# Substitutions in a minibinder against 3-oxoacyl-ACP synthase

The target is 3-oxoacyl-ACP synthase from the Bacillus cereus group.

Target sequence: MLEDQNKVNRPILTDDTKERIQRSLQQSLEYNEEVFLSYYRKGYLHHQYITVTSIDPGNKLIHCLDAFNTHTQLKFDELIDIK

Starting binder sequence: NLFFFLQYLKKRLEVEIFRLFFRIYLLREDRALRGEEDEEEEEEEEEEEERLIALAEEAIREYEEVQAMIRALQ

In silico complex, binder last:
Amino acid sequence: MLEDQNKVNRPILTDDTKERIQRSLQQSLEYNEEVFLSYYRKGYLHHQYITVTSIDPGNKLIHCLDAFNTHTQLKFDELIDIK
Amino acid sequence: NLFFFLQYLKKRLEVEIFRLFFRIYLLREDRALRGEEDEEEEEEEEEEEERLIALAEEAIREYEEVQAMIRALQ
């Protein structure tokens, strides 16, 4: 019950943020560079450093490695920002 | 070198398909936020969405062909 009180709505992305997401994703994938990713899941914003390893366009997934080299996945529609 | 070219093409197609789906998602979100709209503008946006979907479907087919070619070389 208390966790529901802290939920936020999905942020509305600015045009600058929309473009930054596309460029930063490409840069991380092409140069194996770590980026600061923000995503929205189940009413909460999350922030994490990750490196993009591949994109699965058929399933609309982004495959990433975190700082511990652990694999994680993000859906295209969960992305809020990549910096 | 065919293998390296196919790997480059695969990566390029992954980014292109992401960009197309992200544009479609953003177009739908922008229409939902504005609410009421001129009927002619709504029709133009639906046509643009249809074009983006067709481009994404074509790019996905190309991506699958490139993946099949890579597998055949391994």
């Amino acid at each position: 019950m208390l966790e529901d009180q802290n939920k936020v709505n999905r942020p509305i992305l600015t045009d600058d943020t929309k473009e930054r997401i596309q460029r930063s994703l490409q840069q991380s994938l092409e140069y194996n560079e770590e980026v600061f990713l923000s995503y929205y899941r189940k009413g909460y914003l999350h922030h994490q450093y990750i490196t993009v390893t591949s994109i699965d366009p058929g399933n609309k997934l982004i495959h990433c490695l975190d700082a511990f080299n652990t694999h994680t996945q993000l859906k295209f529609d969960e992305l809020i920002d990549i910096k | 070198n065919l293998f390296f070219f196919l790997q480059y093409l695969k990566k390029r197609l992954e980014v292109e398909i992401f960009r197309l789906f992200f544009r479609i998602y953003l177009l739908r979100e922008d229409r939902a936020l504005r609410g009421e709209e001129d009927e002619e503008e709504e029709e133009e946006e639906e046509e643009e969405e249809e074009r983006l979907i067709a481009l994404a479907e074509e790019a996905i087919r190309e991506y699958e062909e490139v993946q099949a070619m890579i597998r055949a070389l391994q």

All structures and binding outcomes here are computed rather than measured.

## Round 1

I17->W/Y63->N underperforms the starting design in silico. Binder I17 and Y63, on the first and second helices respectively, both lie against target P57. The variant cannot be placed reliably, but tryptophan may crowd this spot while asparagine removes a ring suited to covering proline.

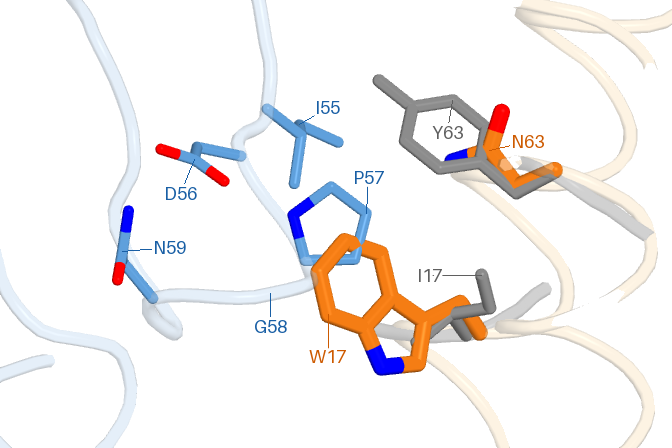
I17->W/Y63->N overlaid on the earlier pose near target I55 and P57, with old side chains gray, new ones orange and target residues blue. Only one of the repeated predictions is pictured each time, with dashes for its possible hydrogen bonds; the description keeps to bonds found in a majority of the models.

## Round 2

F18->V/L26->V ranks about level with the starting design and is not kept. Binder F18 contacts target I21, Q22, L25, F76 and L79, whereas V18 meets target L25, I55 and F76. Binder position 26 stays against target K18. Both sites appear to tolerate a smaller side chain that remains hydrophobic.

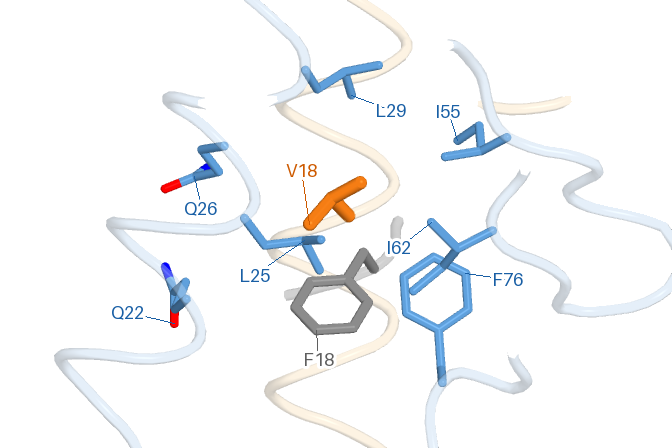
F18->V beside target L25, I55 and F76.

## Round 3

F18->R/Y25->A is predicted to diminish binding sharply, and yields no dependable pose. Arginine would bring a charge into the largely nonpolar patch around binder F18. Alanine would forfeit binder Y25's hydrogen bond to target R10 and its packing against target D77. Either could be responsible.

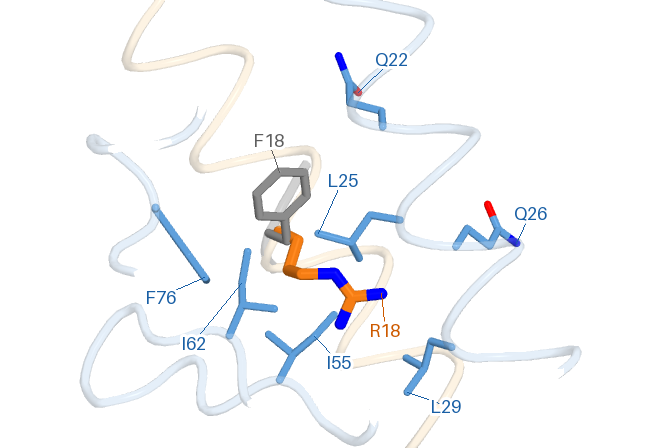
F18->R overlaid on the earlier pose near target L25, I55 and F76.

## Round 4

V15->P/F18->Y ranks far lower than the starting design. Binder V15 originally rests on target Q26, and the variant's contacts are uncertain. Proline probably disrupts the first helix, and the tyrosine hydroxyl may be costly to bury near target L25 and F76.

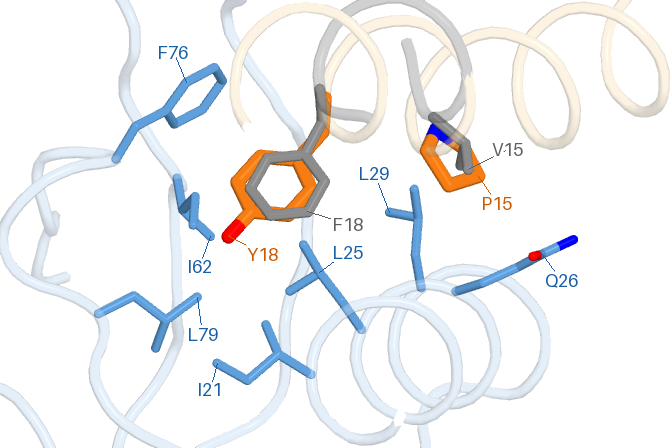
V15->P/F18->Y beside target L25, Q26 and F76.

## Round 5

F21->L/L26->V is predicted to boost binding greatly and becomes the best design so far. Binder position 21 keeps target F76 but exchanges target K60 for P57, while binder V26 preserves the contact with target K18. Elsewhere, binder K11 gains hydrogen bonds to the target backbone at L29 and T53, and binder V15 reaches target L29, although binder E14 and F18 lose some packing. Leucine may let the helix seat better, but its effect is not isolated.

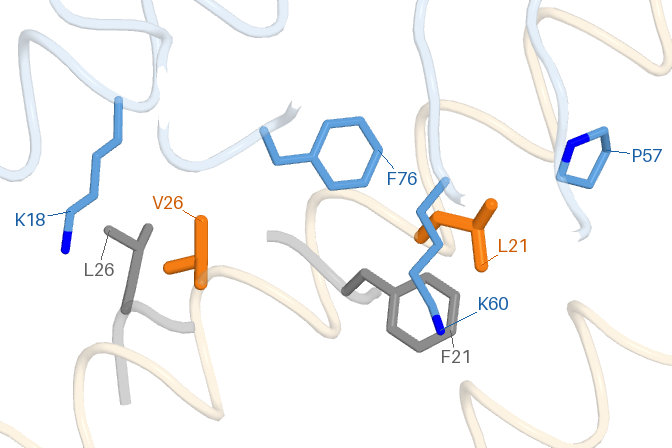
F21->L/L26->V with target K18, P57, K60 and F76.

## Round 6

E14->T/R19->S is predicted to be very harmful. Binder E14 lies along target S54 and I55, while binder R19 only grazes target Q22 and Q26. No reliable pose emerges. Both replacements are shorter and less favorable in a helix, which may cost reach and stability.

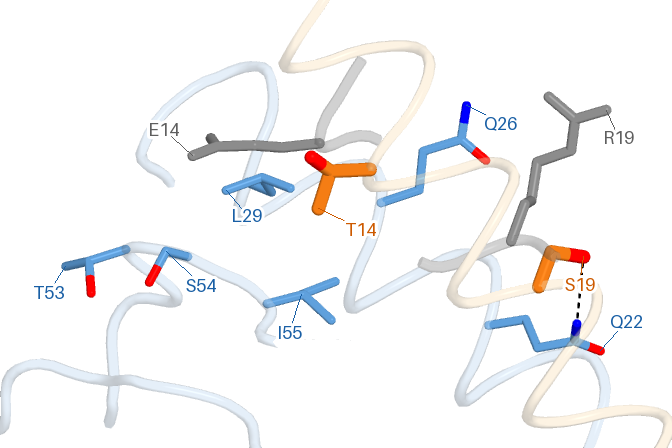
E14->T/R19->S near target Q22, Q26, S54 and I55.

## Round 7

L21->F/E29->D ranks far below the best design so far. Restored binder F21 returns from target P57 to K60, and binder K11 loses its hydrogen bonds to the target backbone, consistent with leucine seating the helix better. However, binder D29 also lacks E29's salt bridges to target R10 and K18 here, so the cause remains open.

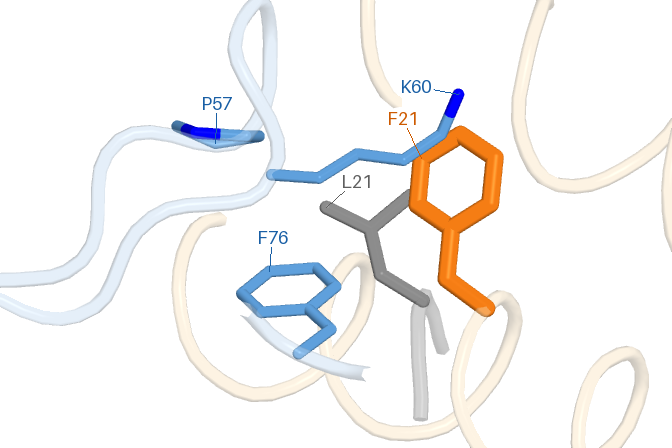
L21->F beside target P57, K60 and F76.

## Round 8

R19->S/E29->R underperforms by a wide margin in silico. Binder S19 gains a hydrogen bond to target Q22, and binder R29 gains one to the backbone of target P11. Yet position 29 loses its salt bridges and sets a positive charge beside target R10, while binder K11's bonds to the target backbone disappear. These costs probably outweigh the gains.

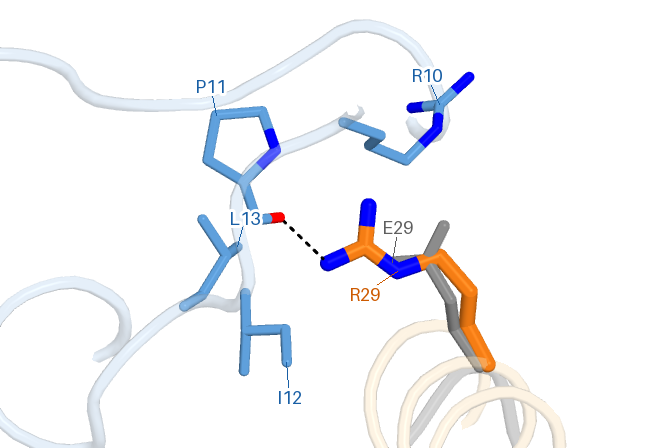
E29->R near target R10 and P11, with the old binder overlaid on the new pose.

## Round 9

With V15->K/E29->L, predicted binding diminishes steeply and the pose becomes uncertain. Binder V15 sits among target Q26, L29 and E30, where a long, charged lysine may fit poorly. Leucine at binder position 29 cannot form salt bridges with target R10 and K18.

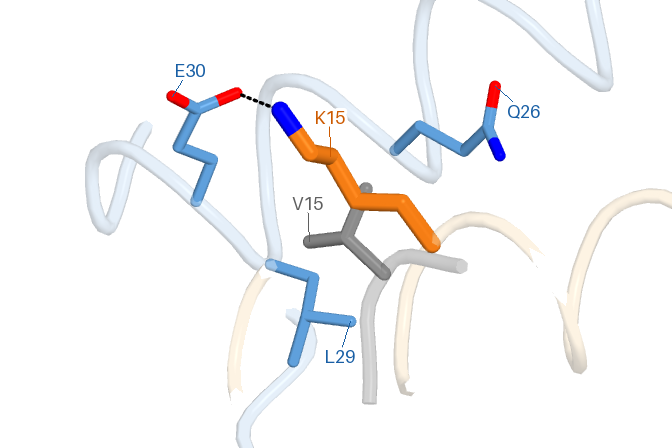
V15->K beside target Q26, L29 and E30.

## Round 10

Y25->W/L33->Q outperforms the best design so far in silico and is carried forward. Binder W25 gives up tyrosine's hydrogen bond to target R10 but stays against target F76 and D77, which its broader ring may cover better. Binder L33 had no stable contact, and Q33 only brushes target I12 and K18, so a polar residue may suit this peripheral site. Binder F22 also gains contact with target K18.

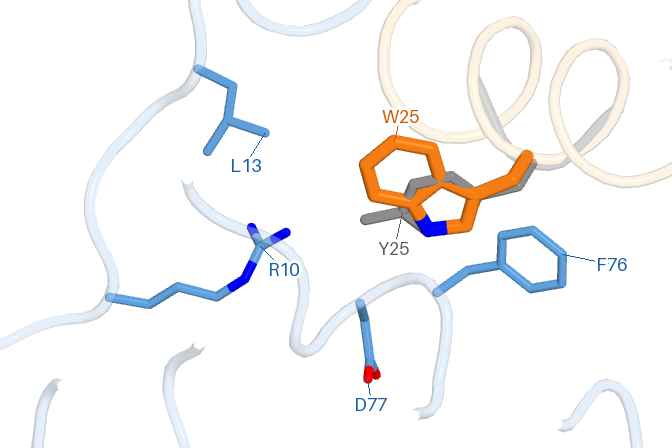
Y25->W with target R10, F76 and D77.

## Round 11

W25->F/I60->E ranks much lower. The smaller ring at binder position 25 leaves target F76 and meets target R10 and D77. On the second helix, binder E60 loses I60's packing against target P57. The pose shifts and binder K11's hydrogen bond to target L29 breaks, suggesting that one or both nonpolar contacts help orient the binder.

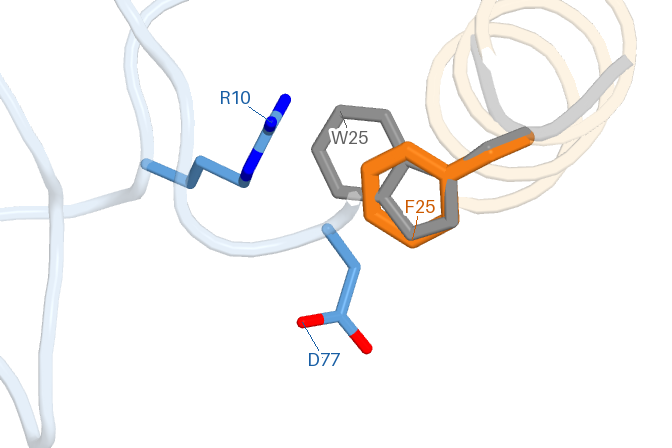
W25->F near target R10 and D77, with the old binder overlaid on the new pose.

## Round 12

L21->Y/D30->K is predicted to be strongly harmful. Like phenylalanine, tyrosine at binder position 21 contacts target K60 instead of P57, again suggesting that an aromatic ring fits less well. Binder K30 removes D30's unfavorable proximity to target D15 but also its salt bridge to target K18. The salt bridge from binder R12 to target E30 is lost too.

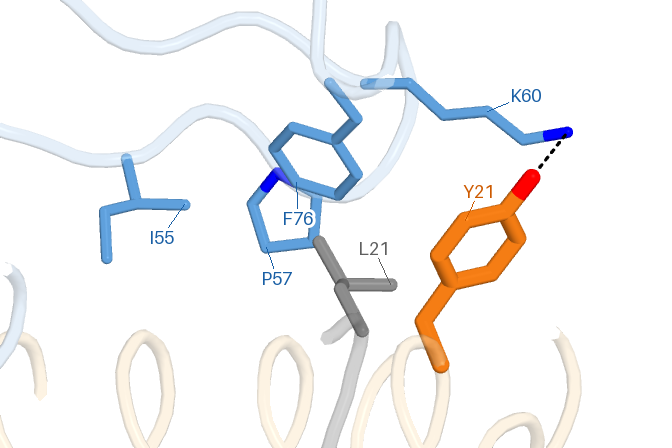
L21->Y beside target P57, K60 and F76.

## Round 13

L21->N/F22->Y underperforms markedly in silico. Binder N21 retains target P57 but loses target F76, plausibly because a small amide is a poor partner for that ring. Binder Y22 keeps F22's contacts with target I21, Q22 and F76, though not K18. Binder I60 and Y63 both come away from target P57.

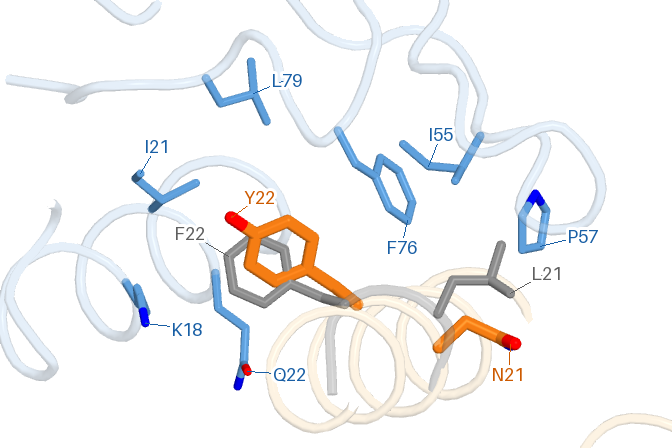
L21->N/F22->Y with target I21, Q22, P57 and F76.

## Round 14

R12->I/E14->D ranks far lower, with no trustworthy pose. Isoleucine cannot reproduce binder R12's salt bridge to target E30. Aspartate keeps binder E14's charge but, like threonine earlier, is shorter and a poorer helix former, so it may fail to reach target S54.

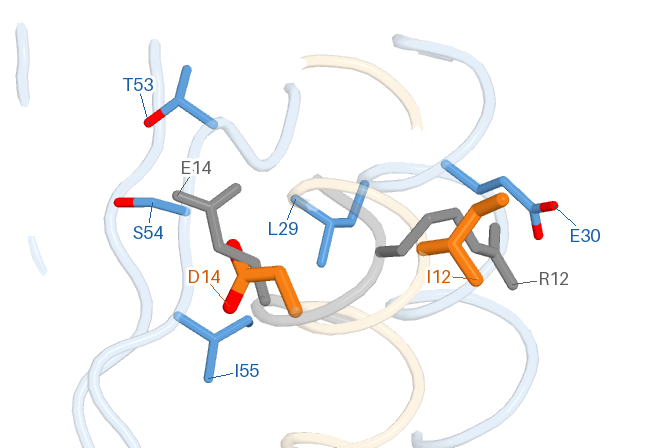
R12->I/E14->D near target E30 and S54.

## Round 15

V15->N/F18->N is expected to diminish binding severely. Binder V15 lies against target Q26, L29 and E30, and binder F18 spans target Q22, L25, Q26, I55 and F76. The new contacts are unresolved, but polar amides probably cannot replace this hydrophobic packing.

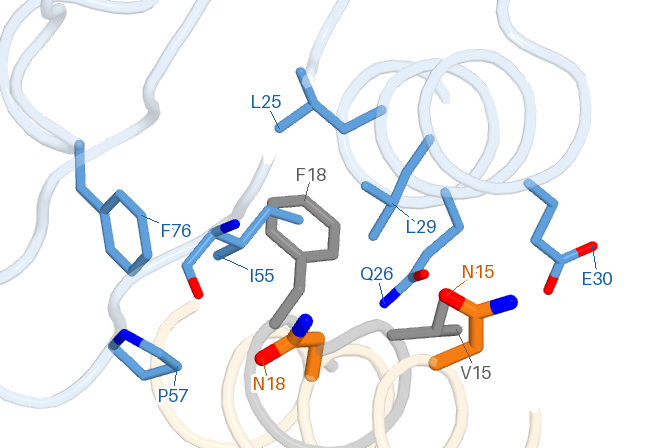
V15->N/F18->N beside target L25, L29, I55 and F76.

## Round 16

F22->Y/E29->D is predicted to be helpful and becomes the best design so far. Binder E29 by now only skims target R10 and K18, whereas D29 forms a salt bridge with target K18. Binder Y22 leaves that lysine but keeps target I21, Q22 and F76, and binder F18 gains target I62. Each substitution appeared earlier in a losing pair, which points to binder position 21 as the problem in rounds 7 and 13, although the surrounding sequences differ.

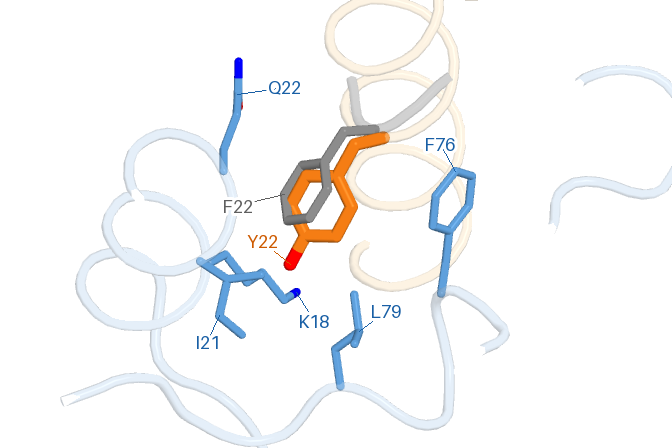
F22->Y with target K18, I21, Q22 and F76.

## Round 17

Y22->Q/Q33->Y ranks far lower and cannot be positioned with confidence. Glutamine removes the binder ring covering target I21, Q22 and F76. This seems the likelier cause, since binder Q33 makes only glancing contact with target I12, but the substitutions are not tested separately.

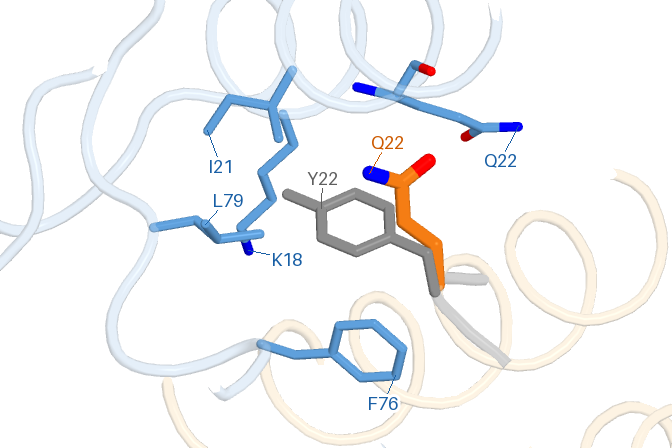
Y22->Q overlaid on the earlier pose near target I21, Q22 and F76.

## Final design and what the predictions favor

The best design overall comes from round 16. It carries F21->L/F22->Y/Y25->W/L26->V/E29->D/L33->Q, ranks far higher than the starting design and has a confidently predicted interface.

Final binder sequence: NLFFFLQYLKKRLEVEIFRLLYRIWVLRDDRAQRGEEDEEEEEEEEEEEERLIALAEEAIREYEEVQAMIRALQ

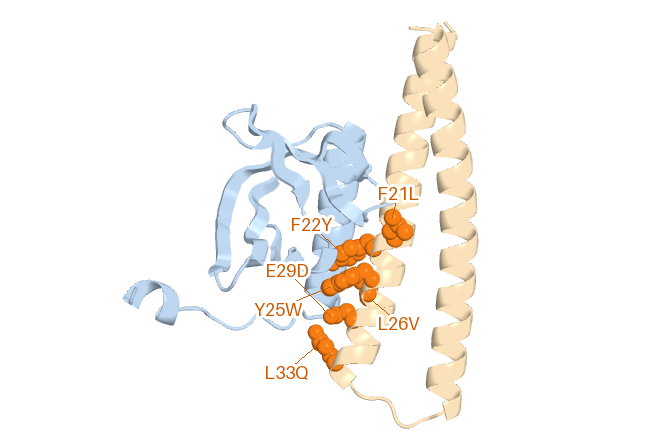
The final complex, with the target pale blue, the binder pale orange and side chains that differ from the start as orange spheres.

Because substitutions came in pairs, preferences at single positions are inferences. The predictions favor a hydrophobic stripe along the binder's first helix: compact V15 against target L29, nonpolar F18 against target L25 and I55, and L21 between target P57 and F76. Aromatic residues at binder positions 22 and 25, here tyrosine and tryptophan, complete the cover of target F76. Binder I17, I60 and Y63 surround target P57.

Around this stripe, the predictions favor complementary polar groups: acidic binder residues 29 and 30 near target K18, binder K11 bonding to the target backbone, and long side chains retained at binder R12 and E14. They disfavor proline within the first helix, charged or small polar residues in the stripe, aromatic rings at binder position 21, and positive charges facing target R10 and K18.